Client: A cysteine sits among the charged and polar side chains of one helix in my target, ribulose-phosphate 3-epimerase from candidate phyla bacteria. My 64-residue minibinder is modelled lying across it.

The target: MIIPGILEEKFEKAVERIVSVDGASSEIQIDIADGKLVEGKTFLNIEKLKSLNTKSTLSLHFMVKNPSKYLISSLMLSPFVTRIIPNVNTVITQVVSIRQLKCFIKTAKNIGYKVGVSLNYNQEPNIIGPLINKIDLVQFMSVVPGKQGNDFIPEVLEKIKRFKLTYPTIKTQIDGGVNTTNLTQVLKTGVDNVIIGSAIFNSENPRNKVLEFIKAAHGSTINN

The starting design: MDKKKFKEILKEFREKYDDEDDDDEDADTYFLTDLIDYINKKYPKNFPEGKKFIPFAYEIYKKR

Here is the predicted structure of the unmutated complex.
């Protein structure tokens, strides 16, 4: 599945990006970066997303020092509804510590979100340990996070292949530096979802670009 | 659910809770998450959704 990835400092700009591709894919990923865990900083008030009515579902990718605090705040604001942000179904965190990861998983599951873990290019899946049986997906970062223009790290592709051999039932995603020149190589790993950011949003028509990536992904599957 | 029952549950939880990292800046977050999980599993009928008591849990934990 092709998933547009949005990283924006201002909420209003993030909304423009969401609207430009809404309904072209089943899911859109929103990056939440605090400028502490990574250099990049985005809007941080995820409560603002509750005002959106999207056809696509949303996933949140937390690149923050304290990921559970974002989810607990949502719980405190909505005593009767399991989700404060109606169209968010999946929440994903970078690994900060095992203690924090355990807390994030418990919180996300208690709300009713699907939960994902994102690994930096230099992290191995074994750091997740026994918690691997409690998550819905693993995301593999294929760039150094937090800075635009970082190069694609092709060594991550072998990591995905090995992970799928070990954990064939766990969903996999890749995020960072995917474009038309490397998409076929990425898909050959058997990765389930591909996050694409700049290659979509720097195009003349982001919606059409999403549809082109979807078509290219289906054509690659058929020809193989 | 009333405040009296919540305070009884909070007492019960505190007696079982192991504060693993007193100096961790996220200690309050860990406590609140584990309390919510405890309530959802043990008292699902008294606390449908478990979320109703998050504001009380945070205030009580801060006053430890």
């Amino acid at each position: 599945m092709i998933i547009p990835g949005i990283l924006e400092e201002k909420f209003e700009k993030a909304v423009e990006r969401i609207v430009s591709v809404d309904g072209a894919s089943s899911e859109i990923q929103i990056d939440i970066a605090d400028g502490k865990l990574v250099e990049g900083k985005t809007f941080l008030n995820i409560e603002k997303l509750k005002s959106l009515n999207t056809k696509s579902t949303l996933s949140l990718h937390f690149m923050v020092k304290n990921p559970s605090k974002y989810l607990i705040s949502s719980l405190m604001l909505s005593p009767f509804v399991t989700r404060i942000i109606p169209n968010v179904n999946t929440v994903i965190t970078q690994v900060v510590s095992i203690r924090q990861l355990k807390c994030f998983i418990k919180t996300a599951k208690n709300i009713g979100y699907k939960v994902g873990v994102s690994l930096n290019y230099n992290q191995e899946p074994n750091i997740i340990g026994p918690l691997i049986n409690k998550i819905d997906l693993v995301q593999f970062m294929s760039v150094v996070p937090g800075k635009q223009g970082n190069d694609f790290i092709p060594e991550v592709l072998e990591k995905i292949k090995r992970f799928k051999l070990t954990y064939p039932t766990i969903k996999t995603q890749i995020d960072g530096g995917v474009n038309t020149t490397n998409l076929t190589q990425v898909l050959k790993t058997g990765v389930d979802n591909v996050i694409i950011g700049s290659a979509i949003f720097n195009s003349e028509n982001p919606r059409n670009k999403v549809l082109e990536f979807i078509k290219a992904a289906h054509g690659s599957t058929i020809n193989n | 659910m009333d405040k009296k029952k919540f305070k009884e549950i909070l007492k019960e939880f505190r007696e079982k809770y192991d504060d693993e990292d007193d100096d961790d800046e996220d200690a309050d977050t860990y406590f609140l998450t584990d309390l919510i999980d405890y309530i959802n599993k043990k008292y699902p009928k008294n606390f449908p959704e478990g979320k109703k008591f998050i504001p009380f849990a945070y205030e009580i934990y801060k006053k430890r």

Consultant: The structures and outcomes here all come from computation, and none is measured. Each design mutates the binder and is compared with the running best, initially your starting sequence.

Client: Binder T33, in helix 2, rests against that cysteine, target C103, plus K106 and T107, and hydrogen-bonds to T107. Is T33L beneficial, detrimental or neutral?

Consultant: Detrimental, by prediction. The binder can no longer be placed reliably. Leucine removes the hydroxyl and adds bulk, probably a poor trade in a tight, partly polar spot.

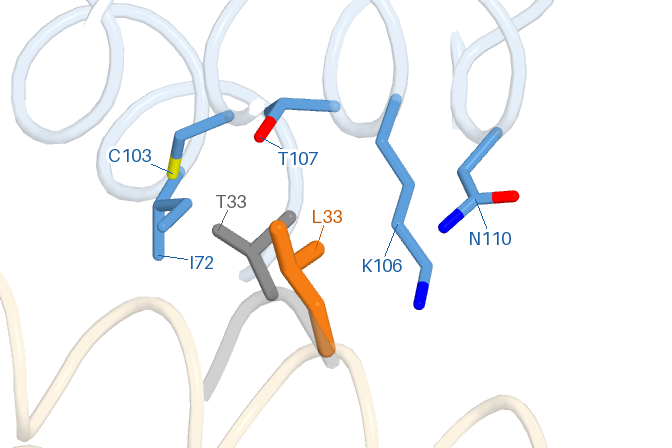
T33L near target C103, K106 and T107, with the old side chain gray, the new one orange and target residues blue. Here and below, any dashes link polar atoms that lie close in one sampled model; the text follows the consensus of the predictions, so the two can differ.

Client: Binder Y30, also in helix 2, lies against target R99, Q100 and C103. Does Y30A improve, impair or maintain binding?

Consultant: It likely impairs predicted binding. No dependable arrangement emerges, presumably because a methyl group cannot cover the surface that the ring does.

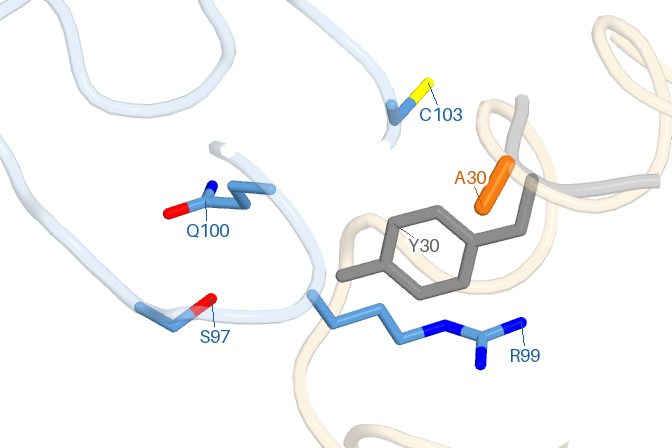
Y30A near target R99, Q100 and C103.

Client: Binder loop residue D26 touches target N66 and hydrogen-bonds to Q100, which Y30 also contacts. D26N with Y30D: good idea or bad?

Consultant: Bad idea; modelled binding drops, and the binder's placement becomes uncertain. Losing the ring is a plausible cause, though this design cannot separate the two mutations.

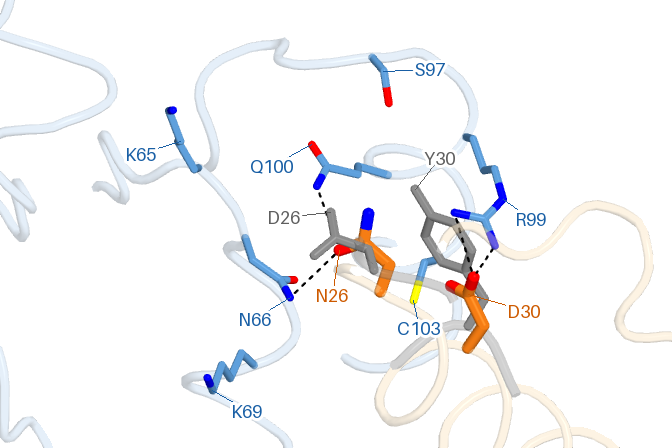
D26N and Y30D near target N66, R99, Q100 and C103.

Client: Binder E20, in the loop, has no lasting target contact. Should I expect E20A, with Y30F at that same ring position, to change binding?

Consultant: Expect them to leave it intact. A20 stays free, and F30 keeps tyrosine's partners, suggesting the hydroxyl is dispensable. Binder D37 and N40 pick up target K106 and N110, respectively, but the starting design remains the running best.

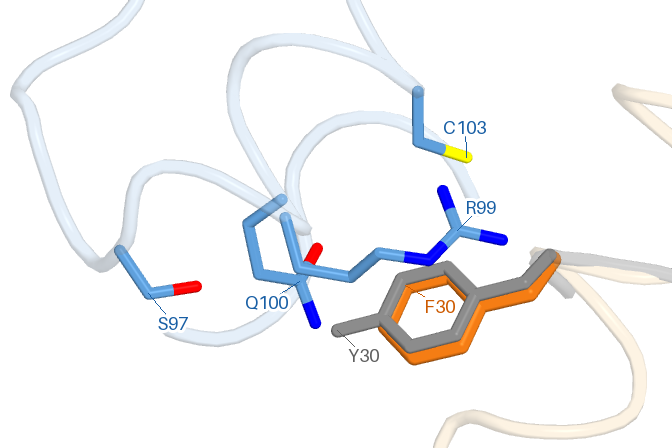
Y30F beside target R99, Q100 and C103.

Client: Binder P48, in helix 3, has no regular partner on the target. Which label fits P48E?

Consultant: Beneficial, as computed, so it joins the running best. E48 only grazes target P79, V81 and T82, but the binder shifts: its T29 hydrogen-bonds to target N66, its I36 meets L75, and its D37 meets K106. The gain may come from this reseating more than from glutamate's own contacts.

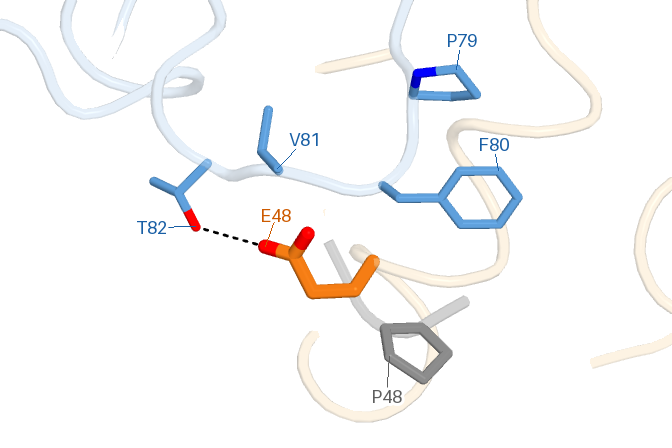
P48E near target P79, V81 and T82.

Client: Binder D26 now hydrogen-bonds to both target N66 and Q100. What is your estimate for D26A?

Consultant: It likely maintains predicted binding, and is not kept. Alanine just brushes those residues. Binder D34 gains a salt bridge to target R99, while binder I36 loses target L75. The new bridge may offset the missing hydrogen bonds, or they may contribute little.

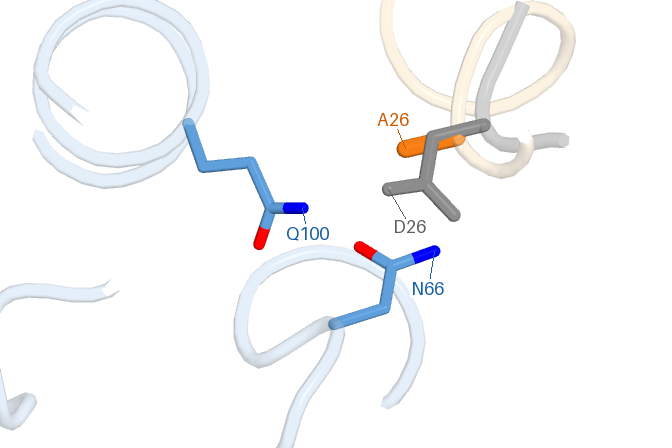
D26A beside target N66 and Q100.

Client: Y30I replaces the binder ring over target R99, Q100 and C103 with a branched hydrophobic side chain. Good idea or bad?

Consultant: Bad idea; predicted binding falls sharply, with no trustworthy placement left. Hydrophobicity alone seems insufficient. A flat ring probably fits along the arginine and glutamine side chains in a way isoleucine cannot.

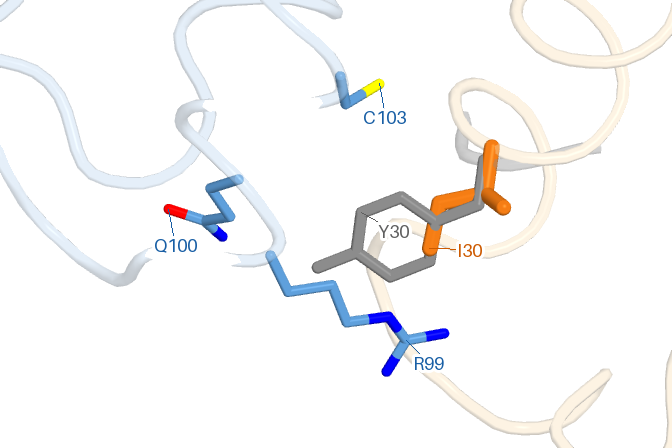
Y30I near target R99, Q100 and C103.

Client: Should Y30F alone, facing those same residues, leave binding intact or change it?

Consultant: Leave it intact, according to the prediction. Phenylalanine preserves those contacts, which supports the ring as the useful part. The running best keeps tyrosine.

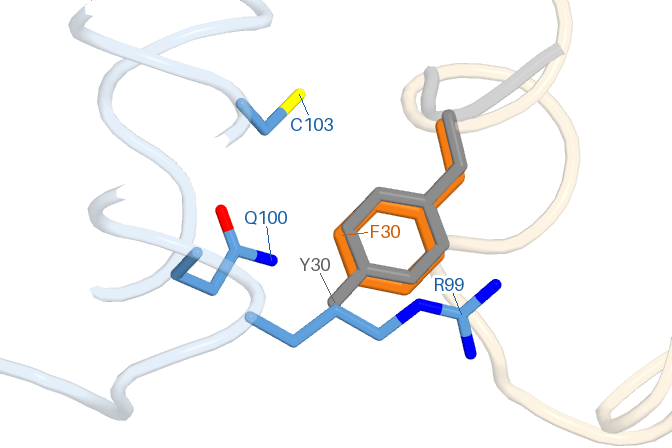
Y30F with target R99, Q100 and C103.

Client: Binder T33 still touches target C103 and K106 and hydrogen-bonds to T107. How would you label T33S?

Consultant: Beneficial, with a large predicted gain, and it is carried forward. Serine retains just the hydrogen bond to T107. Binder D37 reaches target N110, and target R83 gains a contact with binder F47 and a salt bridge with E48. Binder N40 and K51 lose target N110 and L75, respectively. Given leucine's result, a smaller side chain that keeps the hydroxyl may let the helix settle better.

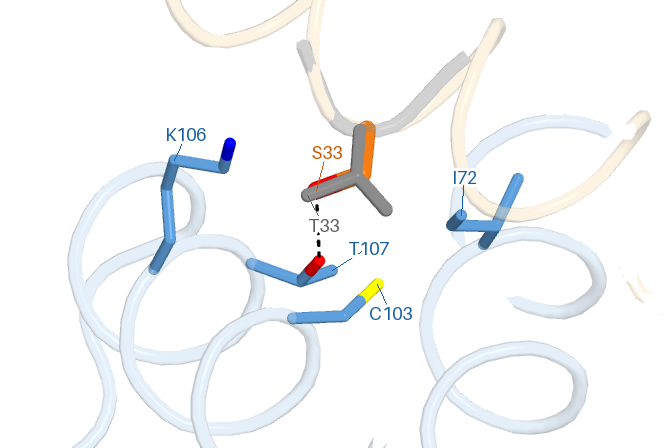
T33S near target C103, K106 and T107.

Client: Binder loop residue D21 pairs with target R99 in the starting design, but has no stable partner now. Does D21E improve, impair or maintain binding?

Consultant: It likely maintains computed binding, so D21 stays. Binder N40 regains target N110, but glutamate finds no consistent partner either, so its extra reach apparently adds little.

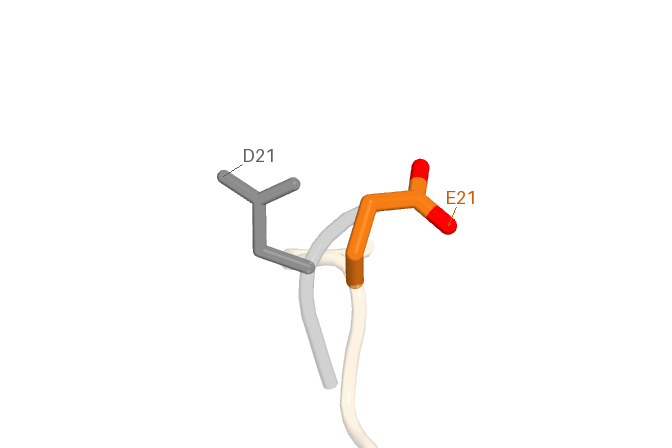
D21E, with no target residue near enough to draw.

Client: Binder D22, in the loop, forms a salt bridge with target R99. Binder K51, in helix 3, skims target L75 and the stretch from P79 to R83. D22V with K51L: good idea or bad?

Consultant: Good idea; predicted affinity rises, and both enter the running best. V22 gives up the bridge, L51 settles against target R83, and binder F47 reaches target N110. Leucine may suit the arginine's hydrocarbon stem while removing repulsion between positive charges, but neither mutation can be credited alone.

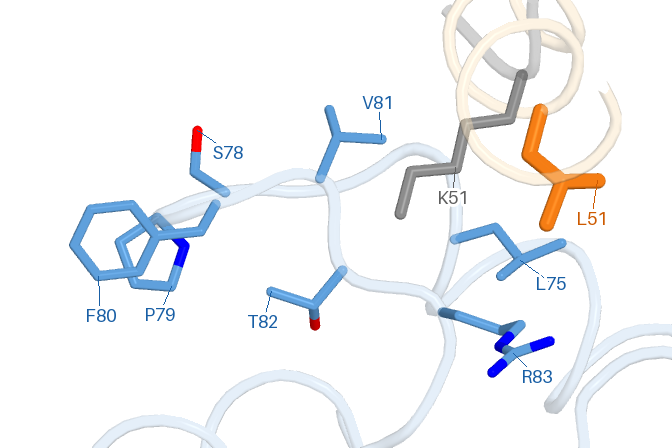
K51L near target L75, P79, T82 and R83.

Client: Binder D26 hydrogen-bonds to target N66 and Q100, and binder F47, in helix 3, leans on target N110. Should I expect D26Y with F47Y to change binding?

Consultant: Expect a change for the worse; neither is kept. Y26 touches the same partners without hydrogen bonds, while Y47 hydrogen-bonds to the N110 backbone. Binder D24 loses its salt bridge to target R99, and binder D37 loses N110. Added bulk may disturb neighbouring contacts, though either mutation could be responsible.

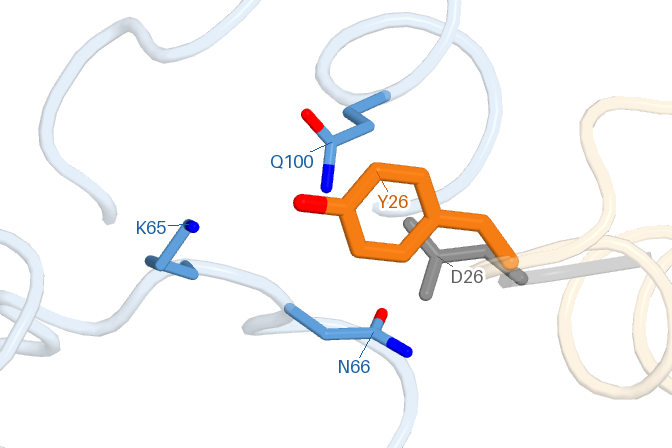
D26Y near target K65, N66 and Q100.

Client: In binder helix 3, K52 has no persistent target contact, and I54 sits against target M76. Choose a label for K52H with I54V.

Consultant: Detrimental in the prediction. H52 lightly brushes target L77, S78 and V81, and V54 loses the methionine. Shortening a hydrophobic contact could explain the drop, but histidine may share the blame.

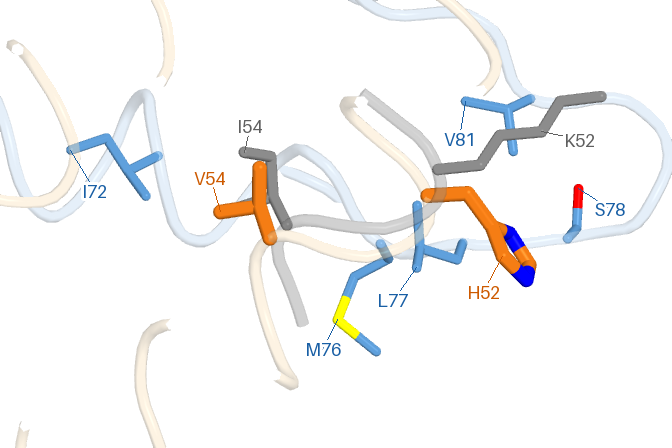
K52H and I54V near target M76, L77, S78 and V81.

Client: Binder P55, in the same helix, also touches target M76. What do you estimate for P55V?

Consultant: It likely impairs modelled binding. Valine still meets M76, so the contacts do not explain the loss. Proline may favor a useful local backbone shape.

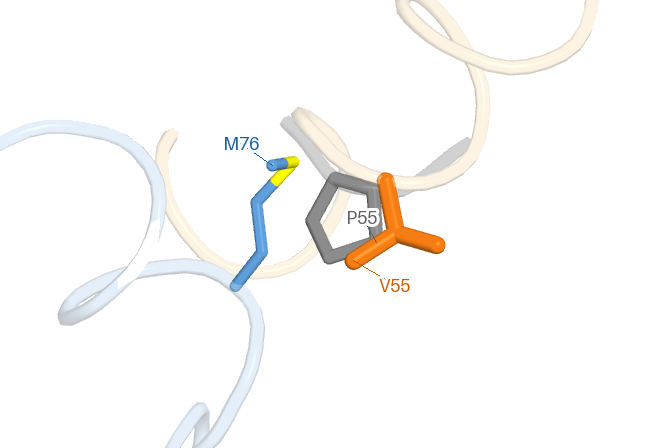
P55V beside target M76.

Client: Binder N40, in helix 2, now hydrogen-bonds to target N110. Is N40D a good idea or a bad one?

Consultant: A bad one; predicted binding drops even though a hydrogen bond to N110 remains. Perhaps another negative charge close to binder D37 is costly, but the contacts alone give no answer.

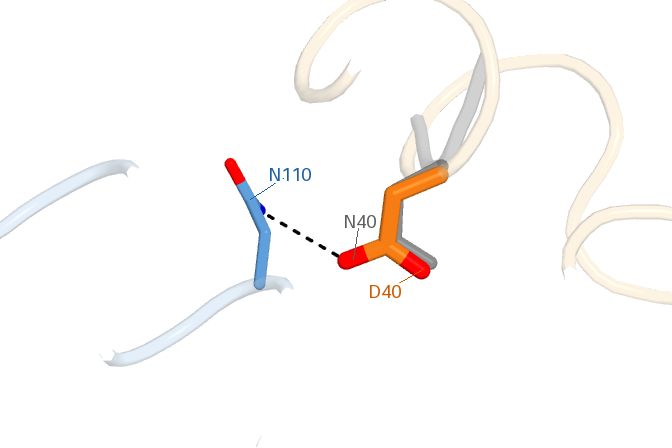
N40D beside target N110.

Client: Which design comes out best overall?

Consultant: The one carrying D22V, T33S, P48E and K51L. It is predicted to bind far better than the start, with a confidently modelled interface.

Its sequence: MDKKKFKEILKEFREKYDDEDVDDEDADTYFLSDLIDYINKKYPKNFEEGLKFIPFAYEIYKKR

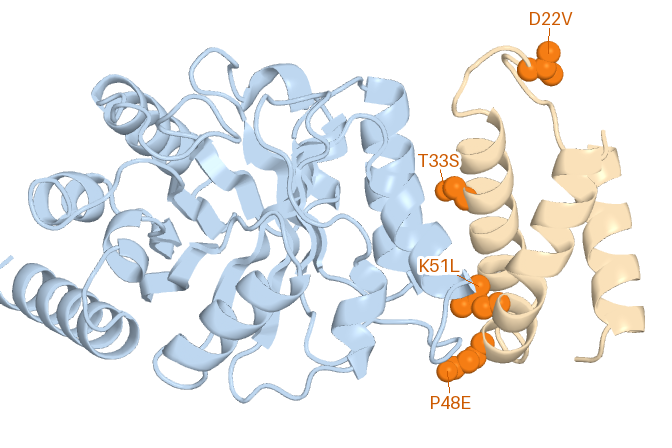
The final complex, with the target pale blue, the binder pale orange and side chains that differ from the start as orange spheres.

Client: So what does this target want from a binder?

Consultant: Along binder helix 2, the predictions favor an aromatic ring at 30 against target R99, Q100 and C103, a small hydroxyl side chain at 33 for target T107, and a neutral amide at 40 for target N110. Acidic binder residues complement the nearby positive charges: E20 and D24 pair with target R99, and D34 with K106.

In helix 3, they favor keeping binder I54, P55 and Y58 around target M76. Glutamate is preferred to proline at 48, although it holds no lasting contact in the final design. Leucine at 51 against target R83 is supported only together with D22V.

They disfavor losing the ring at 30, leucine at 33, aspartate at 40 and valine at 55, along with the pairs D26Y with F47Y and K52H with I54V.